Binder design against a PTS sugar transporter subunit IIA

The target is subunit IIA of a PTS sugar transporter from Succinivibrionaceae, or possibly one domain of it.

Target sequence: MYQDFTILPPTIILAPLVCYSKKRLFEELGEGAGAVLERSTYDIIHALNDREWAGSTVVADGVAIPHAKVAGKLPALAILCLMDKKIPFNTIDSDPLDVDIAFSFYFSPEANIEDLQLMLAHLADIFDSSDLRASLRRSHHDESKVLQILHKIDRLLVKKLKLEDDEEPAPKPAAAAAVQDEAAEH

Starting 90-residue minibinder: MLRELLEHARRYFGIEPEEVRDDFDLIDRLARRILEAFREARRRGSRRGFKDHNALAAVAVFLEGLRLNGKPITEERVEEFFRRVERYAN

In silico complex, binder last:
Amino acid sequence: MYQDFTILPPTIILAPLVCYSKKRLFEELGEGAGAVLERSTYDIIHALNDREWAGSTVVADGVAIPHAKVAGKLPALAILCLMDKKIPFNTIDSDPLDVDIAFSFYFSPEANIEDLQLMLAHLADIFDSSDLRASLRRSHHDESKVLQILHKIDRLLVKKLKLEDDEEPAPKPAAAAAVQDEAAEH
Amino acid sequence: MLRELLEHARRYFGIEPEEVRDDFDLIDRLARRILEAFREARRRGSRRGFKDHNALAAVAVFLEGLRLNGKPITEERVEEFFRRVERYAN
Repeated sequence: MYQDFTILPPTIILAPLVCYSKKRLFEELGEGAGAVLERSTYDIIHALNDREWAGSTVVADGVAIPHAKVAGKLPALAILCLMDKKIPFNTIDSDPLDVDIAFSFYFSPEANIEDLQLMLAHLADIFDSSDLRASLRRSHHDESKVLQILHKIDRLLVKKLKLEDDEEPAPKPAAAAAVQDEAAEH
Repeated sequence: MLRELLEHARRYFGIEPEEVRDDFDLIDRLARRILEAFREARRRGSRRGFKDHNALAAVAVFLEGLRLNGKPITEERVEEFFRRVERYAN
């Protein structure tokens, strides 16, 4: 029942979510994050769209990790959405990408962008290389099982960050760092 | 139950009991009202009607927001947050 995460922020779970379009999904996210973070629904939606306009957040078959910088000094928040049916998540110039799992993140501009990008990259890898997608889909009507899966994801994130610490000597290329910091000064 | 949710949120975000002791009744009322708003929404068929974990997450975020901005817990802030979450839950 309680959320006791090491890496993940406090997480709102919307499962199942009845939703038929990316626009409607972002409206739901804006309403939820806006309510909890005490921000305008429209400001959240705008920030989500700004990030999506810069590139797709789809990271695995049916899984997106939408995310947004939200103005002000505010805590991190996540909203996990599990939908009964996949919805179109295409950008104008991409192949069709359909999504039934959206794990969204909201953070202050003051957040460490390198740490955030690393966490999101590890999360993407977890969804791409594990059976957690199937587990979430089977469990989307069972709030206790979804929360248990979130705790497993959190433990996997801890493990991946420990492996990154052990590999500390591997430097990042300057060009890749510039691309990785698209929303922050280099 | 509700006290347990609040205790967990305090431990999760590092808010010590003595830091919020004088406002514990306000926190308790906030958590109870948010929990009931989500439960009522669930009874009415709302897709936002999760029980305890969404209420816990909402309260935890509210408290951390106050801490980050150096703001005290007050009746006015608790009431404004409750109304905001209640609108969302419905």

The site spans the target's N-terminal loop, a strand around Ile13, a helix carrying Glu28 to Val36, a loop at Pro75 and helical Glu143. All structures and binding effects here are computed, not measured. Each design edits the binder's parent, the best version so far.

Design 1. Tyr12→His, Glu64→Gln and Val78→Ala are likely, relative to the parent, to be very detrimental to binding. In helix 1, position 12 loses target Gln3, Phe5 and Pro10; in helix 3, position 64 loses target Pro75. Position 78 makes no lasting contact either way. The binder moves, and no single edit can be blamed.

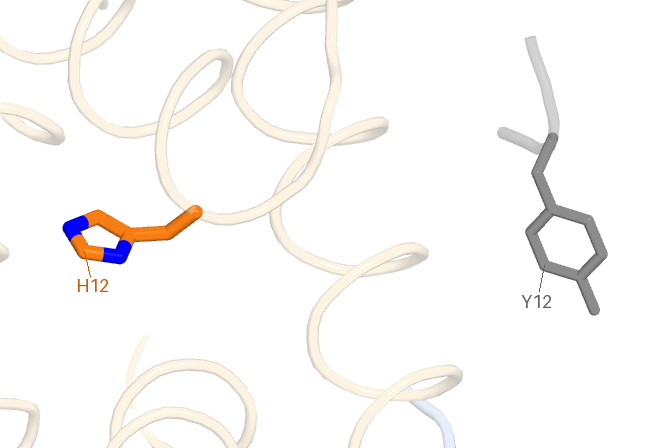
Tyr12→His, with the old binder overlaid on the new pose and no target residue near enough to draw; close-ups show old side chains gray, new ones orange and target residues blue. In every panel, a dashed line is a polar contact in that particular model; the text counts only contacts that most of the models share.

Design 2. The predicted outcome of Arg42→Leu, Phe50→His and Asn54→Gln is a large loss. Leucine cannot keep helix 2's salt bridge to target Glu143, and loop residue 50 leaves target Ile13, Leu14 and Ala15. Gln54 gains a hydrogen bond to target Glu143, but the binder shifts and helix 1 loses target Pro10.

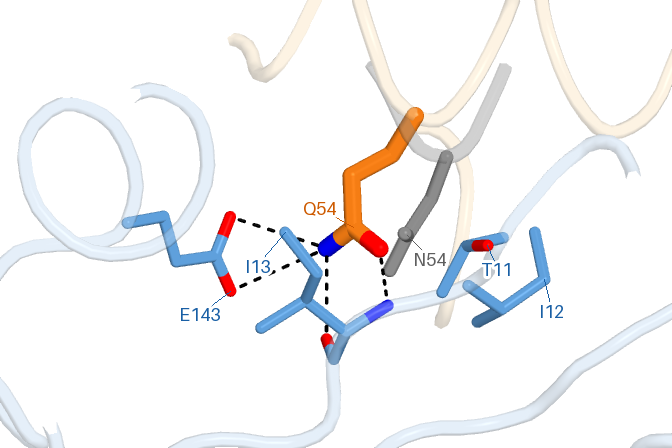
Asn54→Gln with target Thr11, Ile12, Ile13 and Glu143.

Design 3. For Arg47→Leu and Val61→Gly, predicted binding is lower. Loop residue 47 gives up its salt bridge to target Glu28. Glycine in helix 3 only grazes target Val36 and Pro75, probably leaving a gap where valine filled a nonpolar patch.

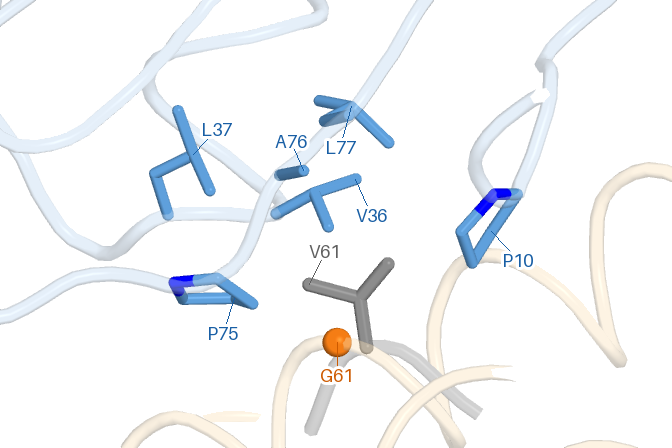
Val61→Gly with target Pro10, Val36, Leu37, Pro75 and Leu77.

Design 4. If Glu4→Asp, Leu5→Ile and Phe13→Met are made, binding is likely to be comparable. The shorter Asp4 loses the hydrogen bond to target Tyr2, Ile5 loses a faint touch there, and Met13 leaves target Pro10. These helix 1 contacts seem dispensable here, but the parent stays.

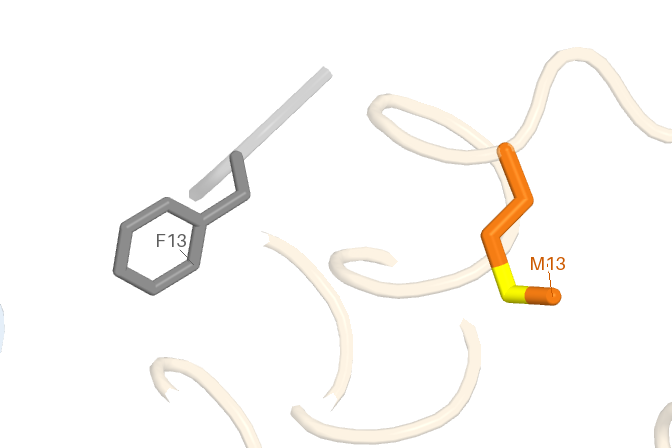
Phe13→Met, overlaid on the new pose, with no target residue in drawing range.

Design 5. In simulations, the His53→Phe and Ala58→Pro variant binds far less favorably than the parent. Phe53 merely brushes target Ile13 and Glu143, which histidine lay against. Pro58 meets target Ile12, but proline within helix 3 may distort it, and the binder is displaced.

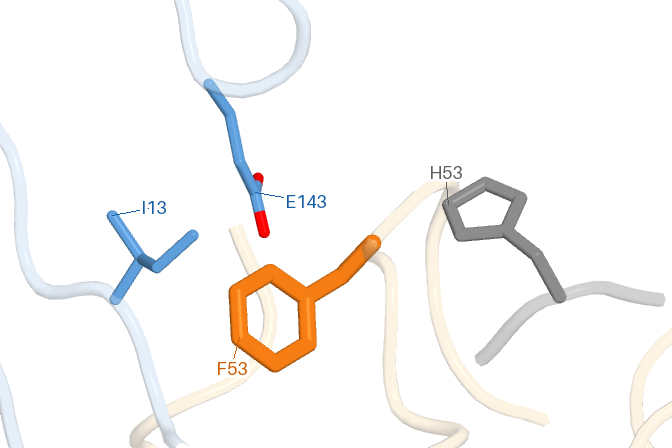
His53→Phe, overlaid on the new pose, with target Ile13 and Glu143.

Design 6. Lys51→Glu and Gly65→Ala are likely to be detrimental to binding. Loop residue 51 still skims target Glu143, now with a like charge, so repulsion is a plausible cause. Ala65 sits more closely against target Pro75, without rescuing the design.

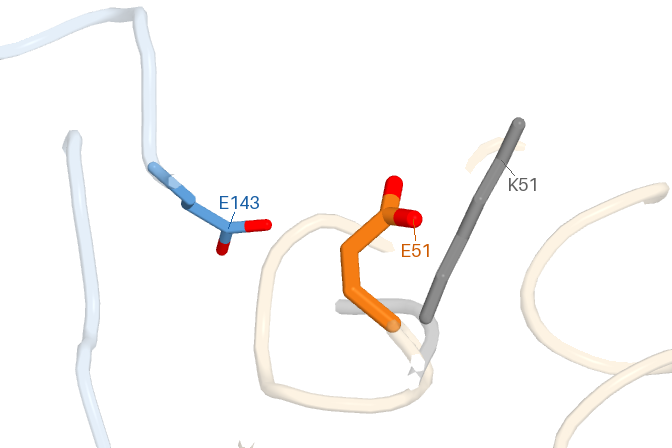
Lys51→Glu with target Glu143.

Design 7. The computed outcome of Leu68→Val and Phe81→Thr is a large loss. Val68 trades target Pro75 for Lys73. In helix 4, the small, polar Thr81 gives up phenylalanine's cover of target Val36. The binder shifts, and helix 1 again leaves target Pro10.

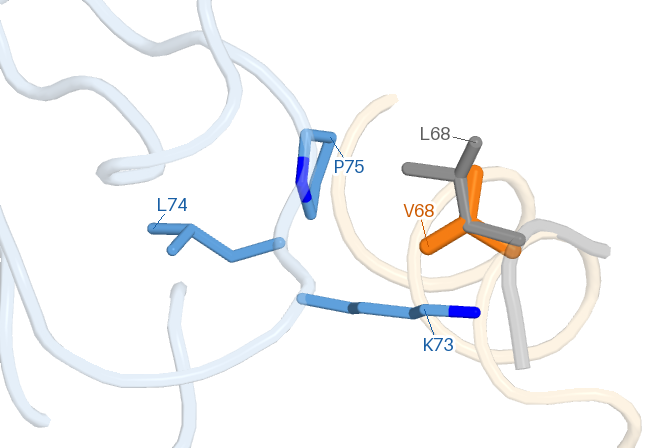
Leu68→Val with target Lys73, Leu74 and Pro75.

Design 8. For Val61→Ile and Phe81→Gly, predicted binding is much lower. Ile61 reaches target Leu77 instead of Pro75, while Gly81 loses target Val36 and Glu38 as the binder moves. Removing a large nonpolar side chain from helix 4 may be the problem shared with design 7.

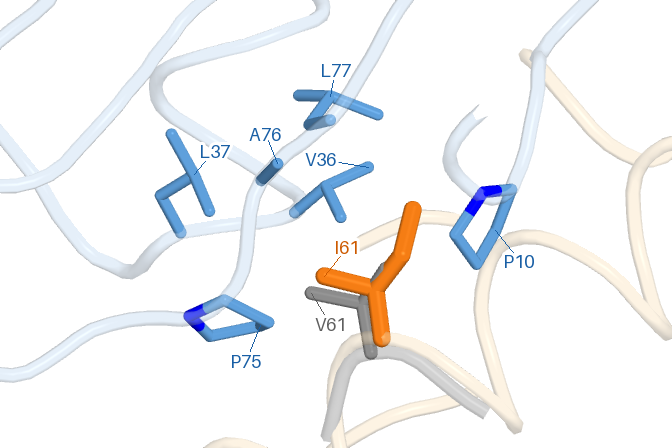
Val61→Ile with target Pro10, Val36, Pro75 and Leu77.

Design 9. If Asp52→Pro and Phe81→Leu are made, binding is likely to be better. Pro52 rests against target Glu143, where aspartate had no lasting contact. It removes a negative charge and may stiffen the start of helix 3. The preceding binder loop gains backbone hydrogen bonds, Arg47 to target Val18 and Gly49 to target Ala15. Leu81 touches target Ala35 and Val36 only lightly, so an aromatic ring seems unnecessary there. Both edits are carried forward.

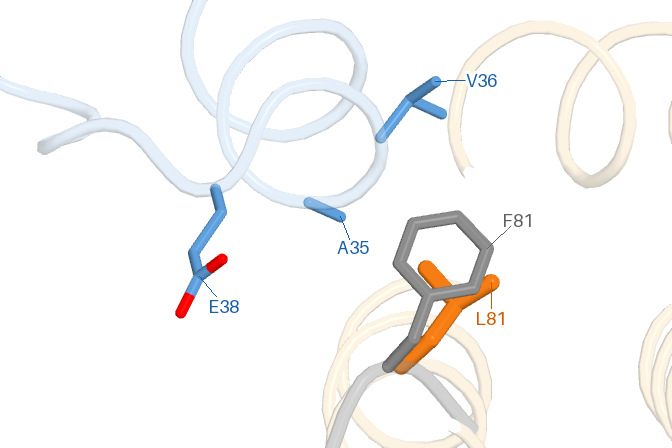
Phe81→Leu with target Ala35, Val36 and Glu38.

Design 10. In simulations, the Phe13→Tyr and His53→Phe variant binds far less favorably than the new parent. Tyr13 loses target Pro10 and Pro75, perhaps because its hydroxyl suits these nonpolar rings poorly. Phe53 stays against target Glu143 and Leu147 but loses a backbone hydrogen bond to the former.

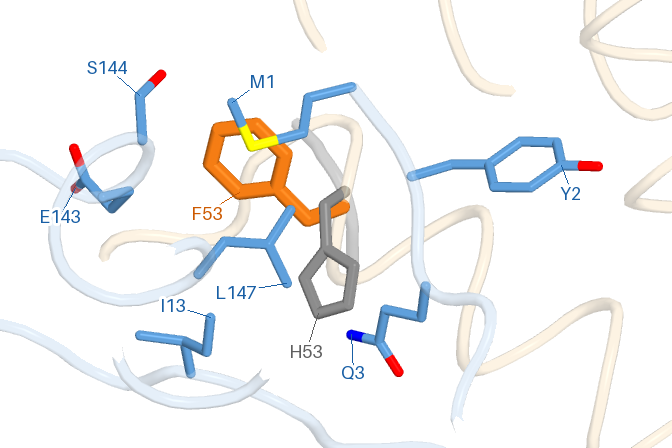
His53→Phe with target Tyr2, Gln3, Ile13, Glu143 and Leu147.

Design 11. Glu7→Asp, Pro52→Gly and Tyr88→Gly are likely to be very detrimental to binding. Position 7 stays off the target, and the flexible Gly52 leaves target Glu143. Helix 4 loses the ring that lay across target Glu31, Gly32 and Ala35, and the binder repositions.

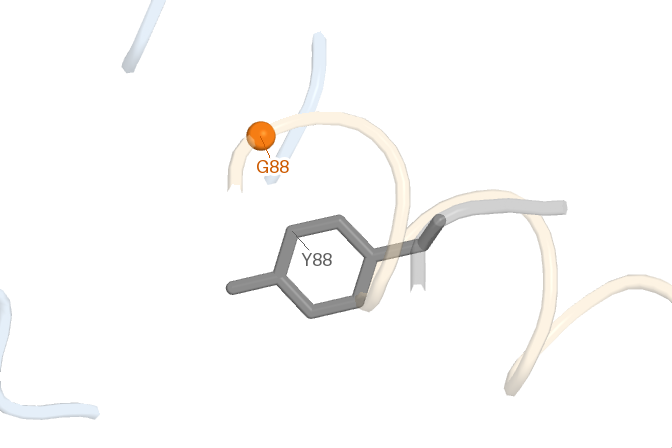
Tyr88→Gly, overlaid on the new pose, with no target residue in drawing range.

Design 12. The predicted outcome of Arg84→Glu and Tyr88→Arg is a large loss. Arg84 had hydrogen-bonded to the backbone of target Ala35 and paired with target Glu38, which glutamate would be expected to repel. Neither new helix 4 residue holds the target, and the binder shifts.

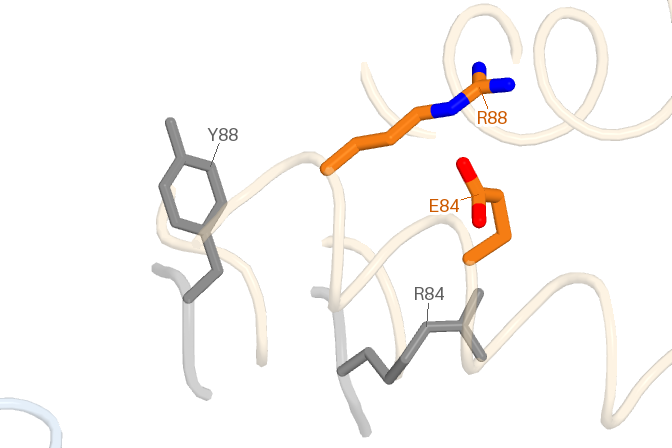
Arg84→Glu and Tyr88→Arg, overlaid on the new pose, with no target residue in drawing range.

Design 13. For Pro52→Asn and His53→Leu, modelled binding is much lower. Both positions lose target Glu143, though Leu53 keeps target Leu147. The binder moves and Arg47 loses its backbone bond to target Val18, suggesting that the start of helix 3 helps position the loop.

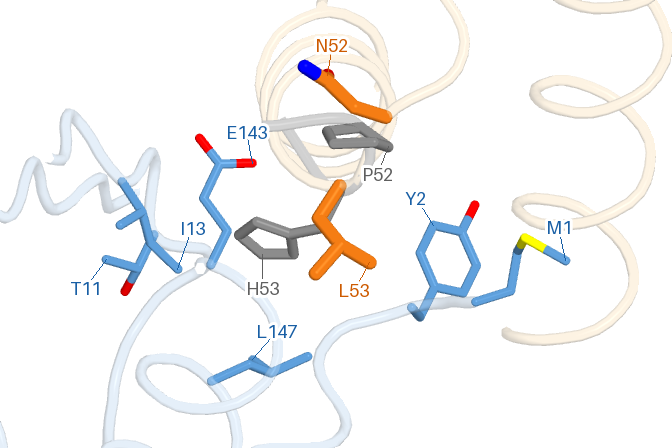
Pro52→Asn and His53→Leu with target Tyr2, Ile13, Glu143 and Leu147.

Design 14. If His8→Phe, Tyr12→His and Ala57→Val are made, binding is likely to be better. Phe8 moves from target Tyr2 to Gln3 and Pro10. His12 hydrogen-bonds to the backbone of target Gln3 and touches Phe5 and Pro10. The larger Val57 extends helix 3's reach from target Pro10 to Thr11 and Ile12. A snugger fit around that proline may explain the gain. His12 also appeared in design 1, so its effect may depend on its neighbors. All three edits are carried forward.

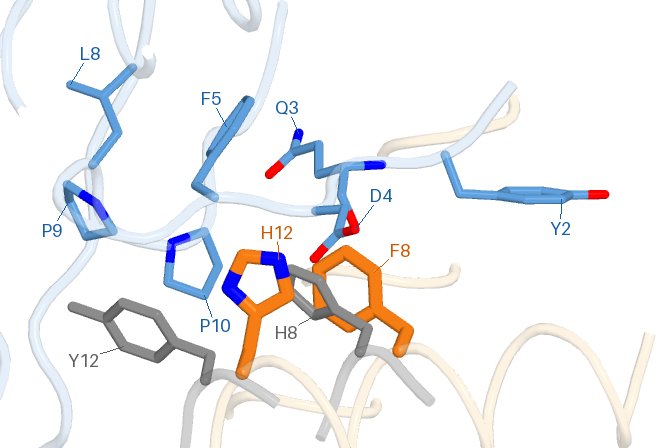
His8→Phe and Tyr12→His with target Tyr2, Gln3, Phe5 and Pro10.

Design 15. In simulations, the Arg11→Leu, Phe50→Leu and Leu68→Asn variant binds about as favorably as the parent. Leu11 touches target Asp4 without the former salt bridge, and Leu50 only grazes target Ile13 and Leu14. Asn68 exchanges nonpolar contact with target Leu74 and Pro75 for a backbone hydrogen bond to target Lys73. These positions appear to have some latitude, but the parent stays.

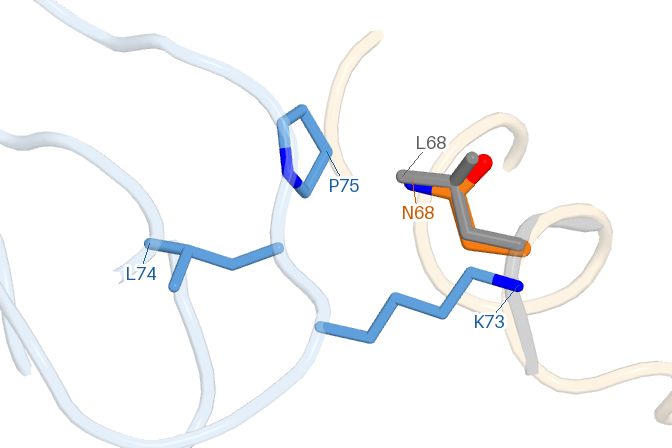
Leu68→Asn with target Lys73, Leu74 and Pro75.

Design 16. Pro52→Asp, His53→Tyr and Glu64→Gln are likely to be very detrimental to binding. Asp52 brings a negative charge back and loses its light touch on target Glu143. Tyr53 forfeits histidine's hydrogen bonds with target Gln3 and Glu143, bonding to the backbone of target Thr11 instead. Gln64 keeps target Pro75, but the binder shifts and Phe8 loses target Gln3 and Pro10.

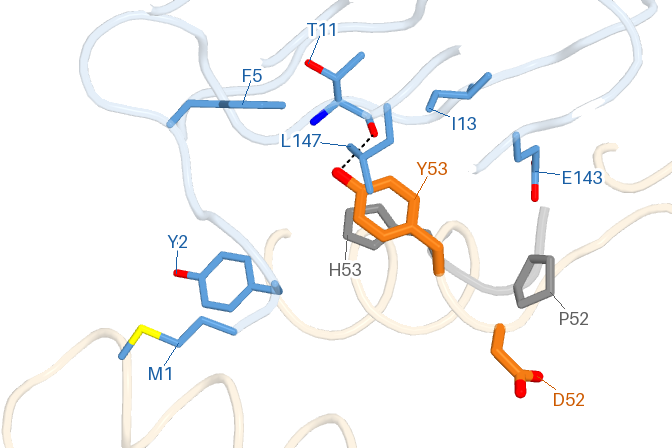
Pro52→Asp and His53→Tyr with target Tyr2, Thr11, Ile13, Glu143 and Leu147.

Design 17. The predicted outcome of Arg47→Lys and Tyr88→Leu is a loss. Lys47 preserves the backbone bond to target Val18, whereas Leu88 only skims target Glu28 and Gly32. The missing flat ring, suited to the shallow surface at target Gly32 and Ala35, is the likelier cause.

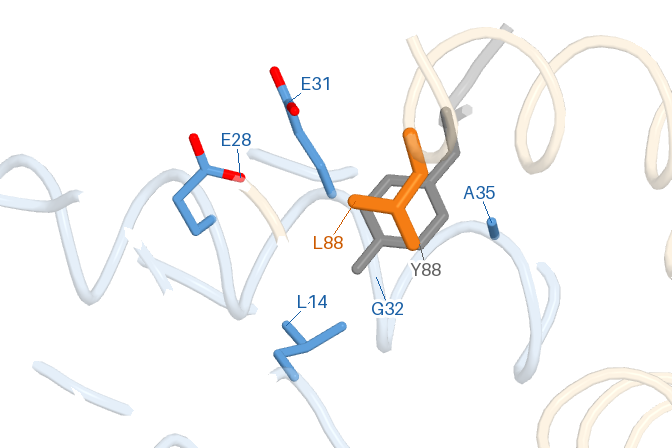
Tyr88→Leu with target Leu14, Glu28, Glu31, Gly32 and Ala35.

The best overall is design 14, carrying His8→Phe, Tyr12→His, Asp52→Pro, Ala57→Val and Phe81→Leu. It is predicted to bind far better than the start, with a confidently modelled interface.

Final sequence: MLRELLEFARRHFGIEPEEVRDDFDLIDRLARRILEAFREARRRGSRRGFKPHNALVAVAVFLEGLRLNGKPITEERVEELFRRVERYAN

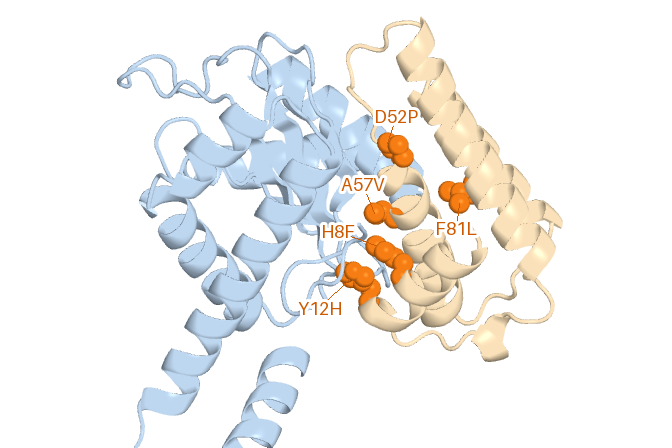
The final complex, with the target pale blue, the binder pale orange and side chains that differ from the start as orange spheres.

Since edits always came in groups, preferences at single positions are inferences. The predictions favor surrounding target Pro10 with binder Phe8, His12, Phe13 and Val57, and keeping Val61 against target Val36 and Pro75. They favor a binder loop that bonds to the target backbone from Ala15 to Val18, with Arg48 pairing with target Glu28 and Glu31. Next come a rigid Pro52 and a hydrogen-bonding His53 near target Glu143. On helix 4, they favor a sizeable nonpolar residue at 81, a positive Arg84 facing target Glu38, and aromatic Tyr88 over target Gly32 and Ala35.

They disfavor acidic residues at binder positions 51, 52 and 84, glycine at 61, 81 or 88, and proline within helix 3 at 58. Every design that replaces His53 or Tyr88 is predicted to bind less well than its parent.